The target is a glutaredoxin from Brevibacillus.

Target sequence: MANTVIIYTQTTCGPCQEEKMWLTSQQVAFEDRDIRKNDAYFQEAISLGASMTPVTLIKKEDGEDIIIHGFDKEALKEALSL

Starting antibody Fv, with each chain numbered sequentially: VH: QVQLQESGPGLVAPSQSLSITCTVSGFSLSSSIMNWVRQPPGKGLEWLGMILNADVIFYNSALKSRLSISKDNSKSQVFLKMNSLHTDDTARYYCARLINMDLAYWGQGTTLTVSS VL: DIVLTQSPASLSASVGETVTITCRASGNIDKNLAWYQQKQGKSPQLLVYYADNLEDGVPSRFSGSGSGTQYSLKINSLQPEDFGSYYCQHMNLTRATFGGGTKLEIK

In silico complex, binder last:
Amino acid sequence: MANTVIIYTQTTCGPCQEEKMWLTSQQVAFEDRDIRKNDAYFQEAISLGASMTPVTLIKKEDGEDIIIHGFDKEALKEALSL
Amino acid sequence: QVQLQESGPGLVAPSQSLSITCTVSGFSLSSSIMNWVRQPPGKGLEWLGMILNADVIFYNSALKSRLSISKDNSKSQVFLKMNSLHTDDTARYYCARLINMDLAYWGQGTTLTVSS
Amino acid sequence: DIVLTQSPASLSASVGETVTITCRASGNIDKNLAWYQQKQGKSPQLLVYYADNLEDGVPSRFSGSGSGTQYSLKINSLQPEDFGSYYCQHMNLTRATFGGGTKLEIK
Repeated sequence: MANTVIIYTQTTCGPCQEEKMWLTSQQVAFEDRDIRKNDAYFQEAISLGASMTPVTLIKKEDGEDIIIHGFDKEALKEALSL
Repeated sequence: QVQLQESGPGLVAPSQSLSITCTVSGFSLSSSIMNWVRQPPGKGLEWLGMILNADVIFYNSALKSRLSISKDNSKSQVFLKMNSLHTDDTARYYCARLINMDLAYWGQGTTLTVSS
Repeated sequence: DIVLTQSPASLSASVGETVTITCRASGNIDKNLAWYQQKQGKSPQLLVYYADNLEDGVPSRFSGSGSGTQYSLKINSLQPEDFGSYYCQHMNLTRATFGGGTKLEIK
């Protein structure tokens, strides 16, 4: 089942860049939503319970959405079955 | 053109409540994040809170027990209410619109004096 | 909550001088820091966002810098219209705070 991966970021956020580099290294496709470039993305991140970036939303086709706060490699591995 | 204008009672006695209204135009309030900031005479700026929608509101933690922020999208108005007023609440009160995580547009402010 | 410590609290300078105002955060804020100018009797105006980006229309004699916990606003070649108060401000996704301000007065 294909997962949809969305990461809420800010320009020059160090942990955001680290997560994106790691996801790329794992051949995981993702959508980058920069909260400084679109106020709708800012409001989305807030609704997910974010107080800082990154926040990763993983939409599973056959399960509940998973929300990961910060660059949490172990949580990402588990959510993405890596 | 974006406009923000605050209005309030001007003078209020201690222990009473304040209600200040920010009337906006030139943008959609329903999709906007609005903030309240105050400035005592001769002092610095103090953030009071922000409202995204009726269910998502954040407050200055030191003042949270006394503050209530709401908005009426159909009237293009944002409201600040503050209870149990002290003379230290004397200040100029501003509303401001957040754009790209910064307070890009500010009203002219309205002065509240809390005095017996 | 993040506390911003701004220094100096007041500063006297002459037209043509260069001044620097600092803002120290109580924890890493990842350049989520803005600078506002408030001229006497006026509302604050955004000068610098995300630590080092000038807002449109702001003269190039203004510059912001910093990372982590230490941030600065530099004003080169002061002009008469630059006198007033300056505030740093941090915003995360749920809270904002202002520094105590710096009043810049003509010498």

All structures and binding outcomes here are computed predictions, with no affinity measurements behind them.

The first variant puts arginine in place of heavy-chain Ser31, which grazes target Gln43, and asparagine in place of heavy-chain Leu52, which rests against target Gln43 and Ile46. Predicted affinity decreases sharply, and no reliable binding geometry emerges. Losing a nonpolar partner for Ile46 may be responsible, though the bulky arginine could contribute.

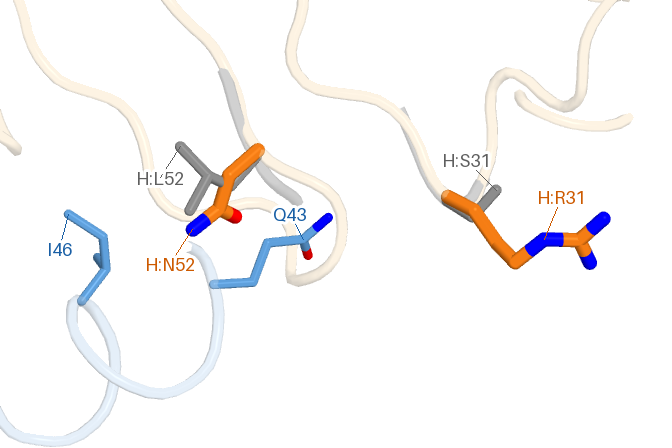
Heavy-chain Arg31 and Asn52 are overlaid on the earlier pose near target Gln43 and Ile46, with old side chains gray, new ones orange and target residues blue. These views use one predicted model apiece and draw its polar contacts as dashes; some don't hold up in repeat predictions, and the text doesn't count them.

Asparagine in place of heavy-chain Leu52 is next paired with glutamate in place of heavy-chain Met101, which lies against target Ile35, Arg36 and Phe42. The result is a large predicted loss, with the complex left uncertain. Both edits put polar groups against hydrophobic surface, which the nearby arginine probably cannot offset.

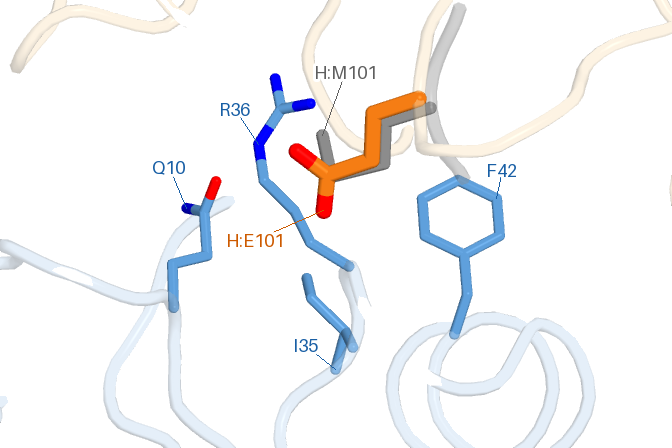
Heavy-chain Glu101 is overlaid on the earlier pose beside target Gln10, Ile35, Arg36 and Phe42.

Another variant has asparagine in place of heavy-chain Ile33, which contacts target Phe42 and Gln43, and serine in place of light-chain Thr94, which touches target Ser51. It comes out far behind in the prediction, without a dependable pose. Both edits remove nonpolar surface, and the loss beside Phe42 may matter more.

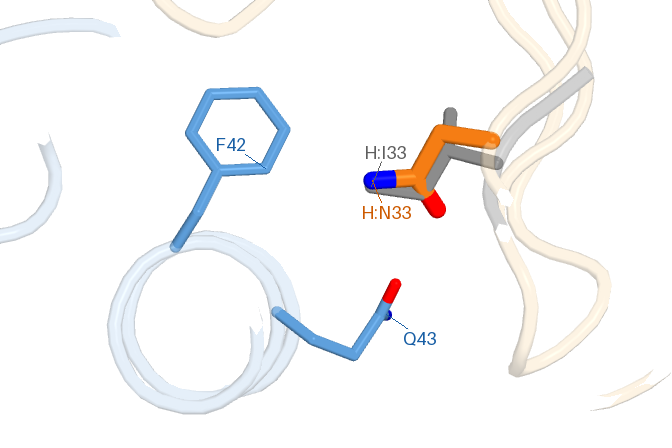
Asparagine in place of heavy-chain Ile33 is shown with target Phe42 and Gln43.

Phenylalanine goes in place of heavy-chain Leu98, which leans on target Phe42, and tyrosine in place of heavy-chain Asn100, which lies against target Arg36 and hydrogen-bonds through its backbone to Arg36 and Asp39. The pair is predicted to be harmful, and the binding mode is unclear. The larger rings may crowd this loop.

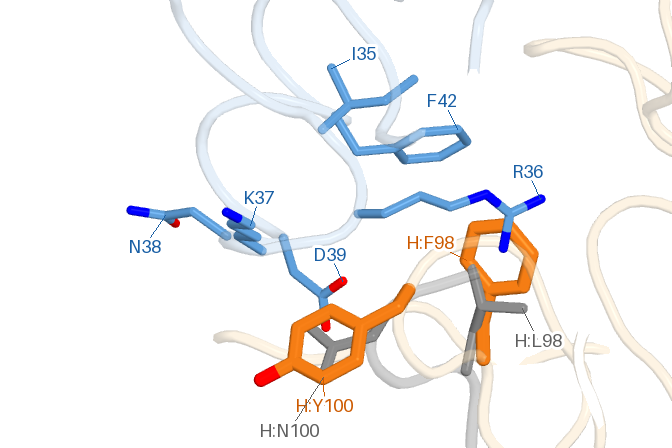
Heavy-chain Phe98 and Tyr100 appear with target Ile35, Arg36, Asp39 and Phe42.

Next comes serine in place of heavy-chain Asn53, which has no lasting target contact, with histidine in place of heavy-chain Asn100, the partner of target Arg36 and Asp39. Predicted affinity increases, making this the best design so far. Ser53 hydrogen-bonds to target Gln43 through both backbone and side chain. His100 keeps the backbone bonds, adds a side-chain bond to the Arg36 backbone and reaches target Lys37. Either set of new contacts could explain the gain.

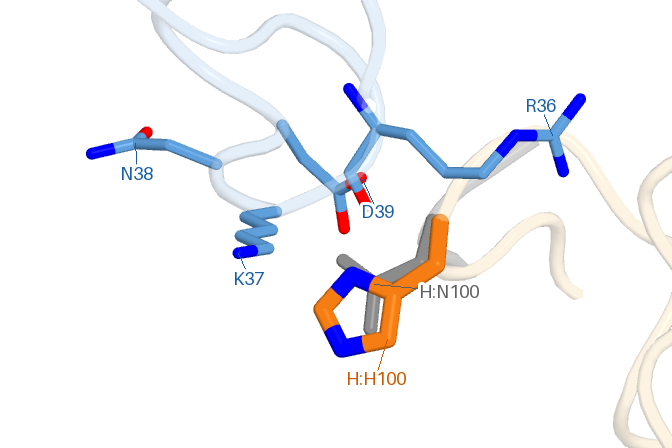
Histidine in place of heavy-chain Asn100 is shown near target Arg36, Lys37, Asn38 and Asp39.

On that background, methionine goes in place of heavy-chain Ile99, at the fringe of target Asp39, and serine in place of light-chain Asn32, which hydrogen-bonds to target Gln10 and Arg36. This gives a predicted loss. Met99 stays peripheral, while Ser32 makes no steady contact, probably because it is too short to reach those partners.

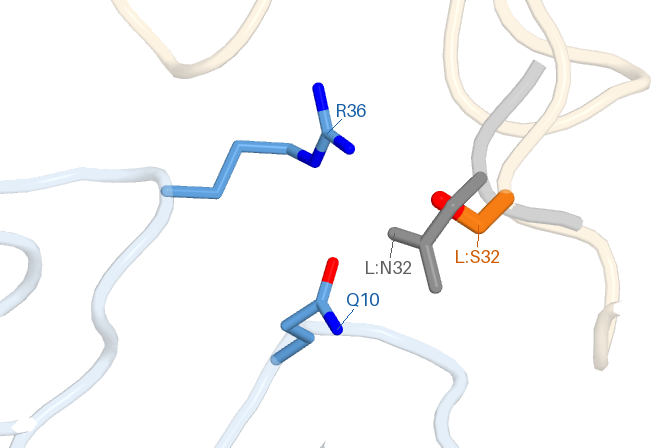
Serine in place of light-chain Asn32 is shown with target Gln10 and Arg36.

Aspartate in place of the same light-chain Asn32 comes with methionine in place of light-chain Tyr49, a framework residue that brushes target Arg36. The edits are predicted to be harmless but bring no gain, and are not kept. Asp32 forms a salt bridge with Arg36 but gives up Gln10, plausibly an even trade, while Met49 has no regular target contact.

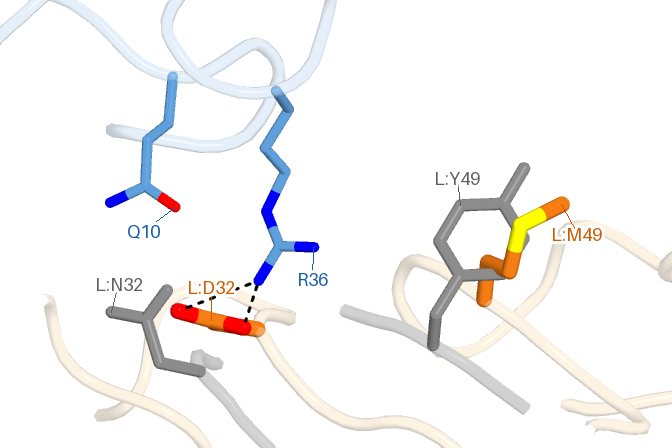
Light-chain Asp32 and Met49 appear with target Gln10 and Arg36.

Tyrosine in place of heavy-chain Leu98, beside target Phe42, is combined with glycine in place of light-chain Asn32, the partner of target Gln10 and Arg36. Predicted affinity falls steeply, and the model cannot place the antibody reliably. Glycine has no side chain to hydrogen-bond, and the ring may fit poorly at position 98.

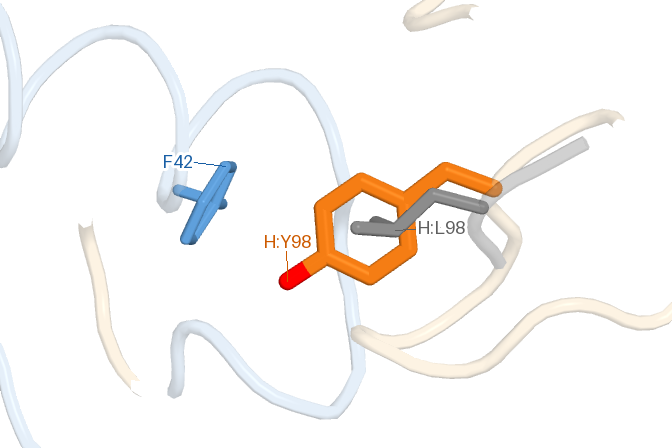
Tyrosine in place of heavy-chain Leu98 is shown beside target Phe42.

The next variant returns asparagine in place of heavy-chain His100, which engages target Arg36, Lys37 and Asp39. It also puts serine in place of both heavy-chain Ala54 and light-chain Asn92, which skim target Gln43 and Ser51 respectively. It comes out behind in the prediction. The serines remain marginal, while Asn100 loses Lys37 and the side-chain bond to the Arg36 backbone. This suggests that histidine helps, although it is not tested alone.

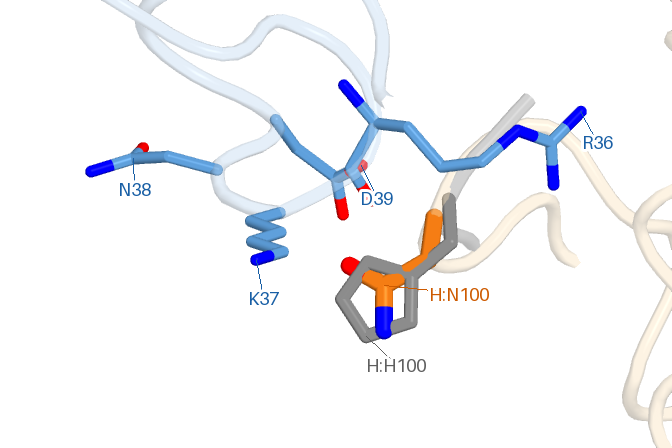
Asparagine in place of heavy-chain His100 is shown near target Arg36, Lys37, Asn38 and Asp39.

Glycine goes in place of heavy-chain Leu52, which covers target Ile46, and isoleucine in place of heavy-chain Leu98, next to target Phe42. Together they are predicted to be very harmful, leaving no trustworthy pose. Glycine probably uncovers Ile46, and isoleucine's different branching may suit Phe42 less well.

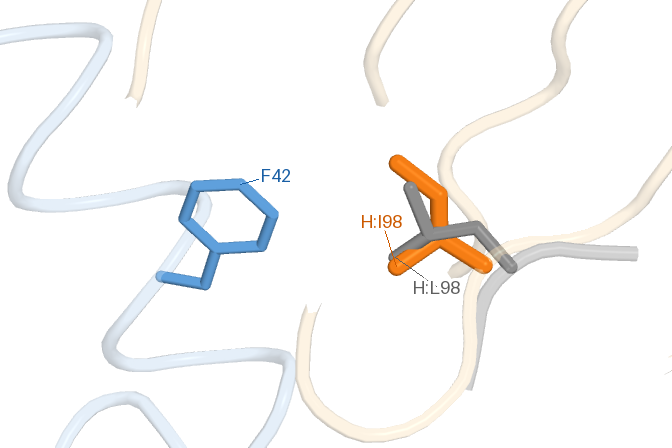
Isoleucine in place of heavy-chain Leu98 is shown beside target Phe42.

Serine in place of light-chain Asn32, the partner of target Gln10 and Arg36, now accompanies glutamate in place of light-chain Leu93, which nestles among target Ile35, Phe42, Ala45, Ile46, Ala50 and Ser51. The predicted loss is large, and the pose is unresolved. The earlier Ser32 variant suffered less, which points to the cost of burying a charge in this mostly nonpolar pocket.

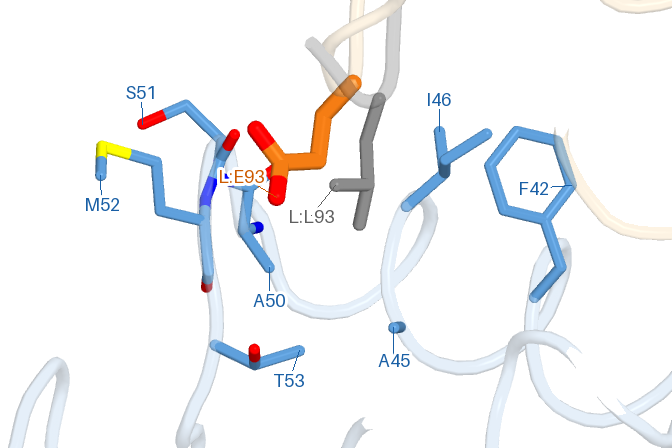
Light-chain Glu93 is overlaid on the earlier pose among target Phe42, Ala45, Ile46, Ala50, Ser51, Met52 and Thr53.

Alanine in place of light-chain Asp30, which contacts target Met52, is tried with glutamate in place of light-chain Asn32, between target Gln10 and Arg36. Predicted affinity decreases. Glu32 keeps a hydrogen bond to Gln10 and forms a salt bridge with Arg36, while Ala30 only grazes target Thr12. The lost Met52 contact or strain from the longer glutamate may outweigh the new charge pairing.

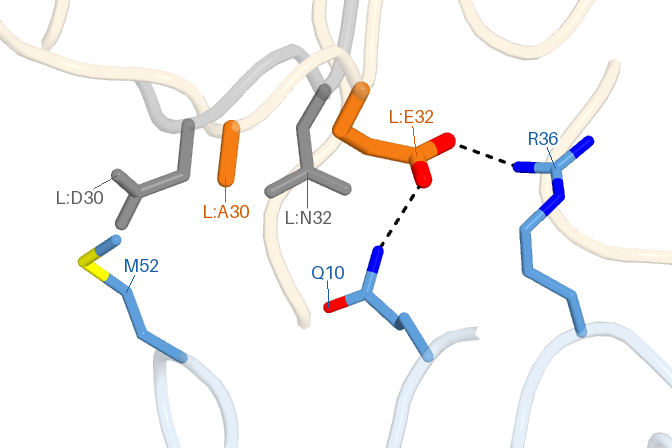
Light-chain Ala30 and Glu32 appear with target Gln10, Arg36 and Met52.

Another variant has leucine in place of heavy-chain Met34, which makes no steady target contact, asparagine in place of heavy-chain Ser53, which bonds to target Gln43, and glycine in place of heavy-chain His100, which engages target Arg36, Lys37 and Asp39. It falls far behind in the prediction, with no credible binding geometry. Both earlier additions are gone, and glycine may also loosen the loop.

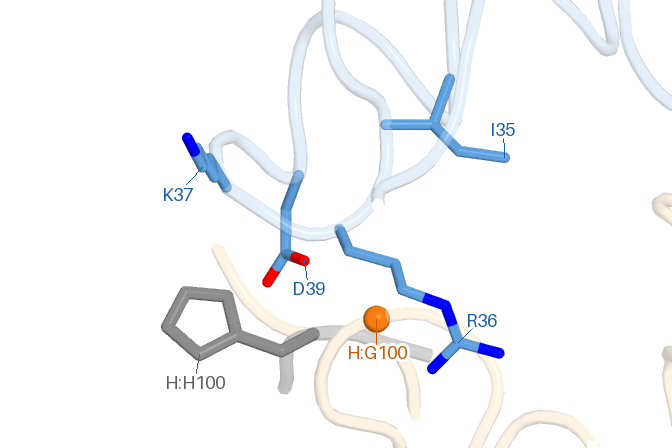
Glycine in place of heavy-chain His100 is shown with target Ile35, Arg36, Lys37 and Asp39.

Leucine in place of that heavy-chain His100 comes with glutamate in place of heavy-chain Met101, which touches target Gln10, Ile35, Arg36 and Phe42, and tryptophan in place of light-chain Thr94, beside target Ile46. Predicted affinity drops greatly, and the complex is poorly defined. A lost hydrogen bond, a buried charge and added bulk are all possible causes.

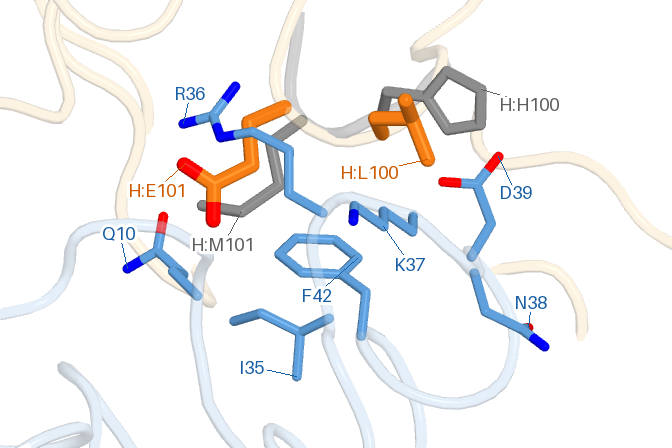
Heavy-chain Leu100 and Glu101 are overlaid on the earlier pose near target Ile35, Arg36, Lys37, Asp39 and Phe42.

Glycine goes in place of heavy-chain Asp55 and threonine in place of heavy-chain Ile57, neither in steady contact with the target, along with aspartate in place of light-chain Lys31, which brushes target Thr12. The set is predicted to be helpful and is carried forward in the best design so far. The edited residues gain no contacts, but light-chain Leu93 adds a backbone-to-backbone hydrogen bond with target Ser51 and reaches Met52. The benefit may be indirect, and the contacts do not reveal which edit supplies it.

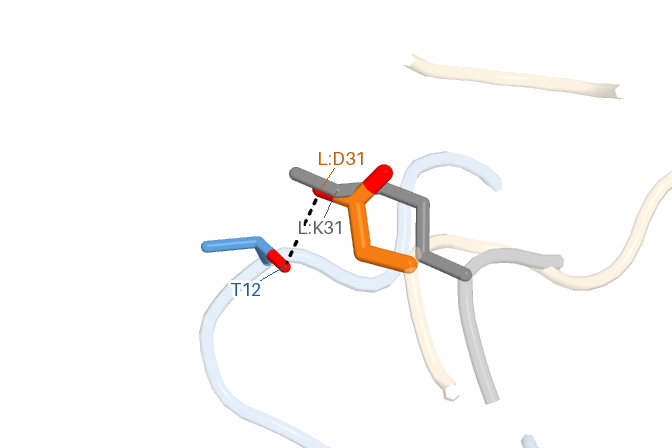
Aspartate in place of light-chain Lys31 is shown beside target Thr12.

Leucine in place of heavy-chain Phe58, which rests on target Ile46, is paired with glutamine in place of light-chain Met91, which has no consistent target contact. A predicted gain makes this the best design so far. Leu58 still meets Ile46, and Gln91 now lies against target Phe42, as do heavy-chain Met50 and Leu98. Light-chain Asp30 gains a backbone bond to target Thr12, though light-chain Leu93 loses its bond to target Ser51. Closer enclosure of Phe42 is a plausible reason.

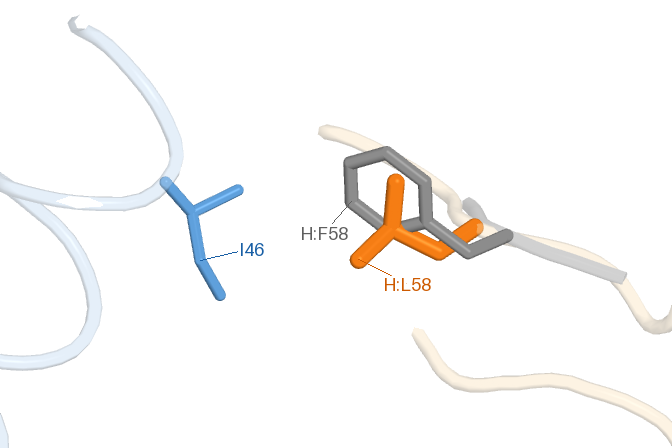
Leucine in place of heavy-chain Phe58 is shown beside target Ile46.

From there, aspartate goes in place of heavy-chain His100, bonded to target Arg36 and Asp39, and glutamine in place of heavy-chain Met101, against target Ile35, Arg36 and Phe42. Asparagine also goes in place of light-chain Tyr50, which covers target Thr11, Thr12 and Arg36 and bonds to both threonines. The variant comes out behind in the prediction. Gln101 bonds to the Ile35 backbone and Asn50 to Arg36, but Asp100 sits near the like charge of Asp39. That likely repulsion, the lost threonine contacts and a broken salt bridge from heavy-chain Asp102 to target Arg36 could all contribute.

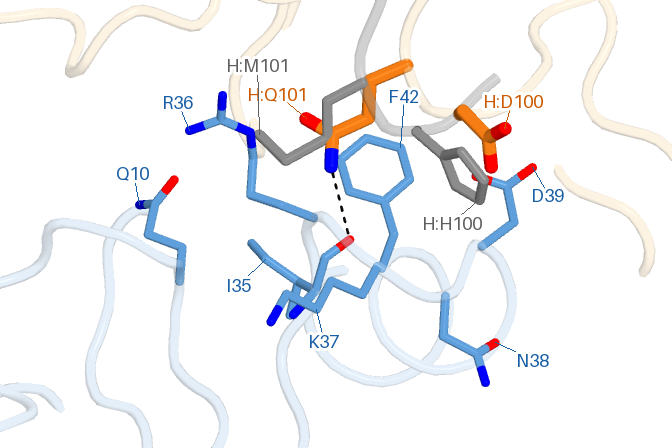
Heavy-chain Asp100 and Gln101 appear with target Ile35, Arg36, Asp39 and Phe42.

Valine in place of heavy-chain Ile99, at the edge of target Asp39, comes with threonine in place of light-chain Arg95, which has no stable target contact. Predicted affinity decreases. Neither residue gains a partner, while light-chain Asp30, Asp31 and Tyr50 lose contacts with target Thr12. Other contacts form, so the cause is unclear.

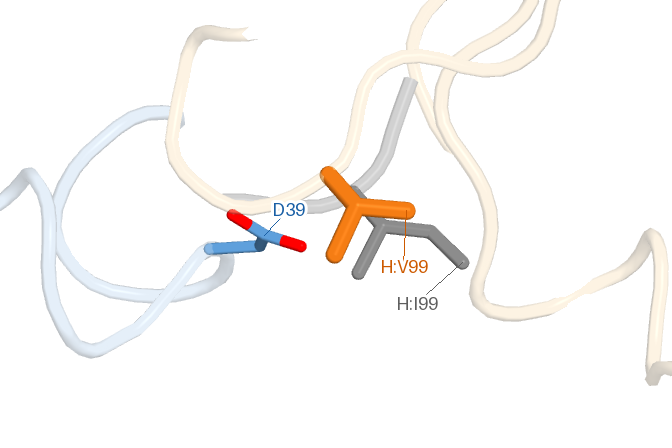
Valine in place of heavy-chain Ile99 is shown near target Asp39.

The best design overall carries heavy-chain Ser53, Gly55, Thr57, Leu58 and His100, with light-chain Asp31 and Gln91. It comes out far ahead of the start in the prediction, with a confidently modelled interface.

Final sequence: VH: QVQLQESGPGLVAPSQSLSITCTVSGFSLSSSIMNWVRQPPGKGLEWLGMILSAGVTLYNSALKSRLSISKDNSKSQVFLKMNSLHTDDTARYYCARLIHMDLAYWGQGTTLTVSS VL: DIVLTQSPASLSASVGETVTITCRASGNIDDNLAWYQQKQGKSPQLLVYYADNLEDGVPSRFSGSGSGTQYSLKINSLQPEDFGSYYCQHQNLTRATFGGGTKLEIK

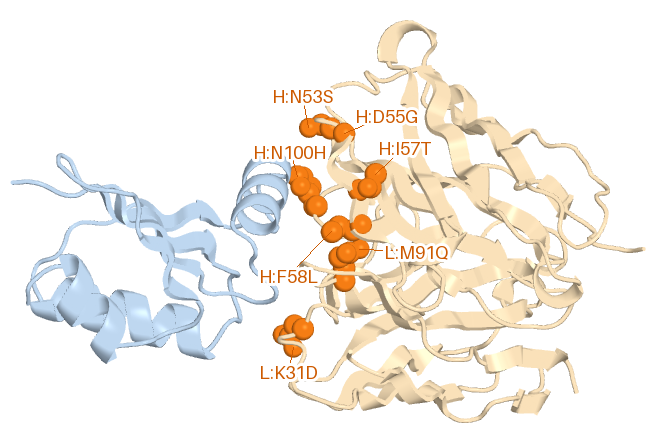
The final complex shows the target in pale blue, the binder in pale orange and side chains that differ from the start as orange spheres.

For this target, the predictions favor mostly aliphatic side chains around Ile35, Phe42 and Ile46: heavy-chain Ile33, Met50, Leu52, Leu58, Leu98 and Met101, and light-chain Leu93, with light-chain Gln91 also against Phe42. They favor polar partners around that patch. Heavy-chain Ser53 bonds to target Gln43, heavy-chain His100 to target Arg36 and Asp39, and light-chain Asn32 to target Gln10 and Arg36. Heavy-chain Asp102 supplies a salt bridge to Arg36, while light-chain Tyr50 and Asp30 hold the target loop around Thr12.

Because edits come in groups, individual effects remain inferences. The predictions argue against charges at light-chain 93 or heavy-chain 101, small or polar residues at heavy-chain 52, aromatic rings at heavy-chain 98, an acid facing target Asp39, and shortening light-chain Asn32. Variants with an extra salt bridge to target Arg36 show no predicted gain.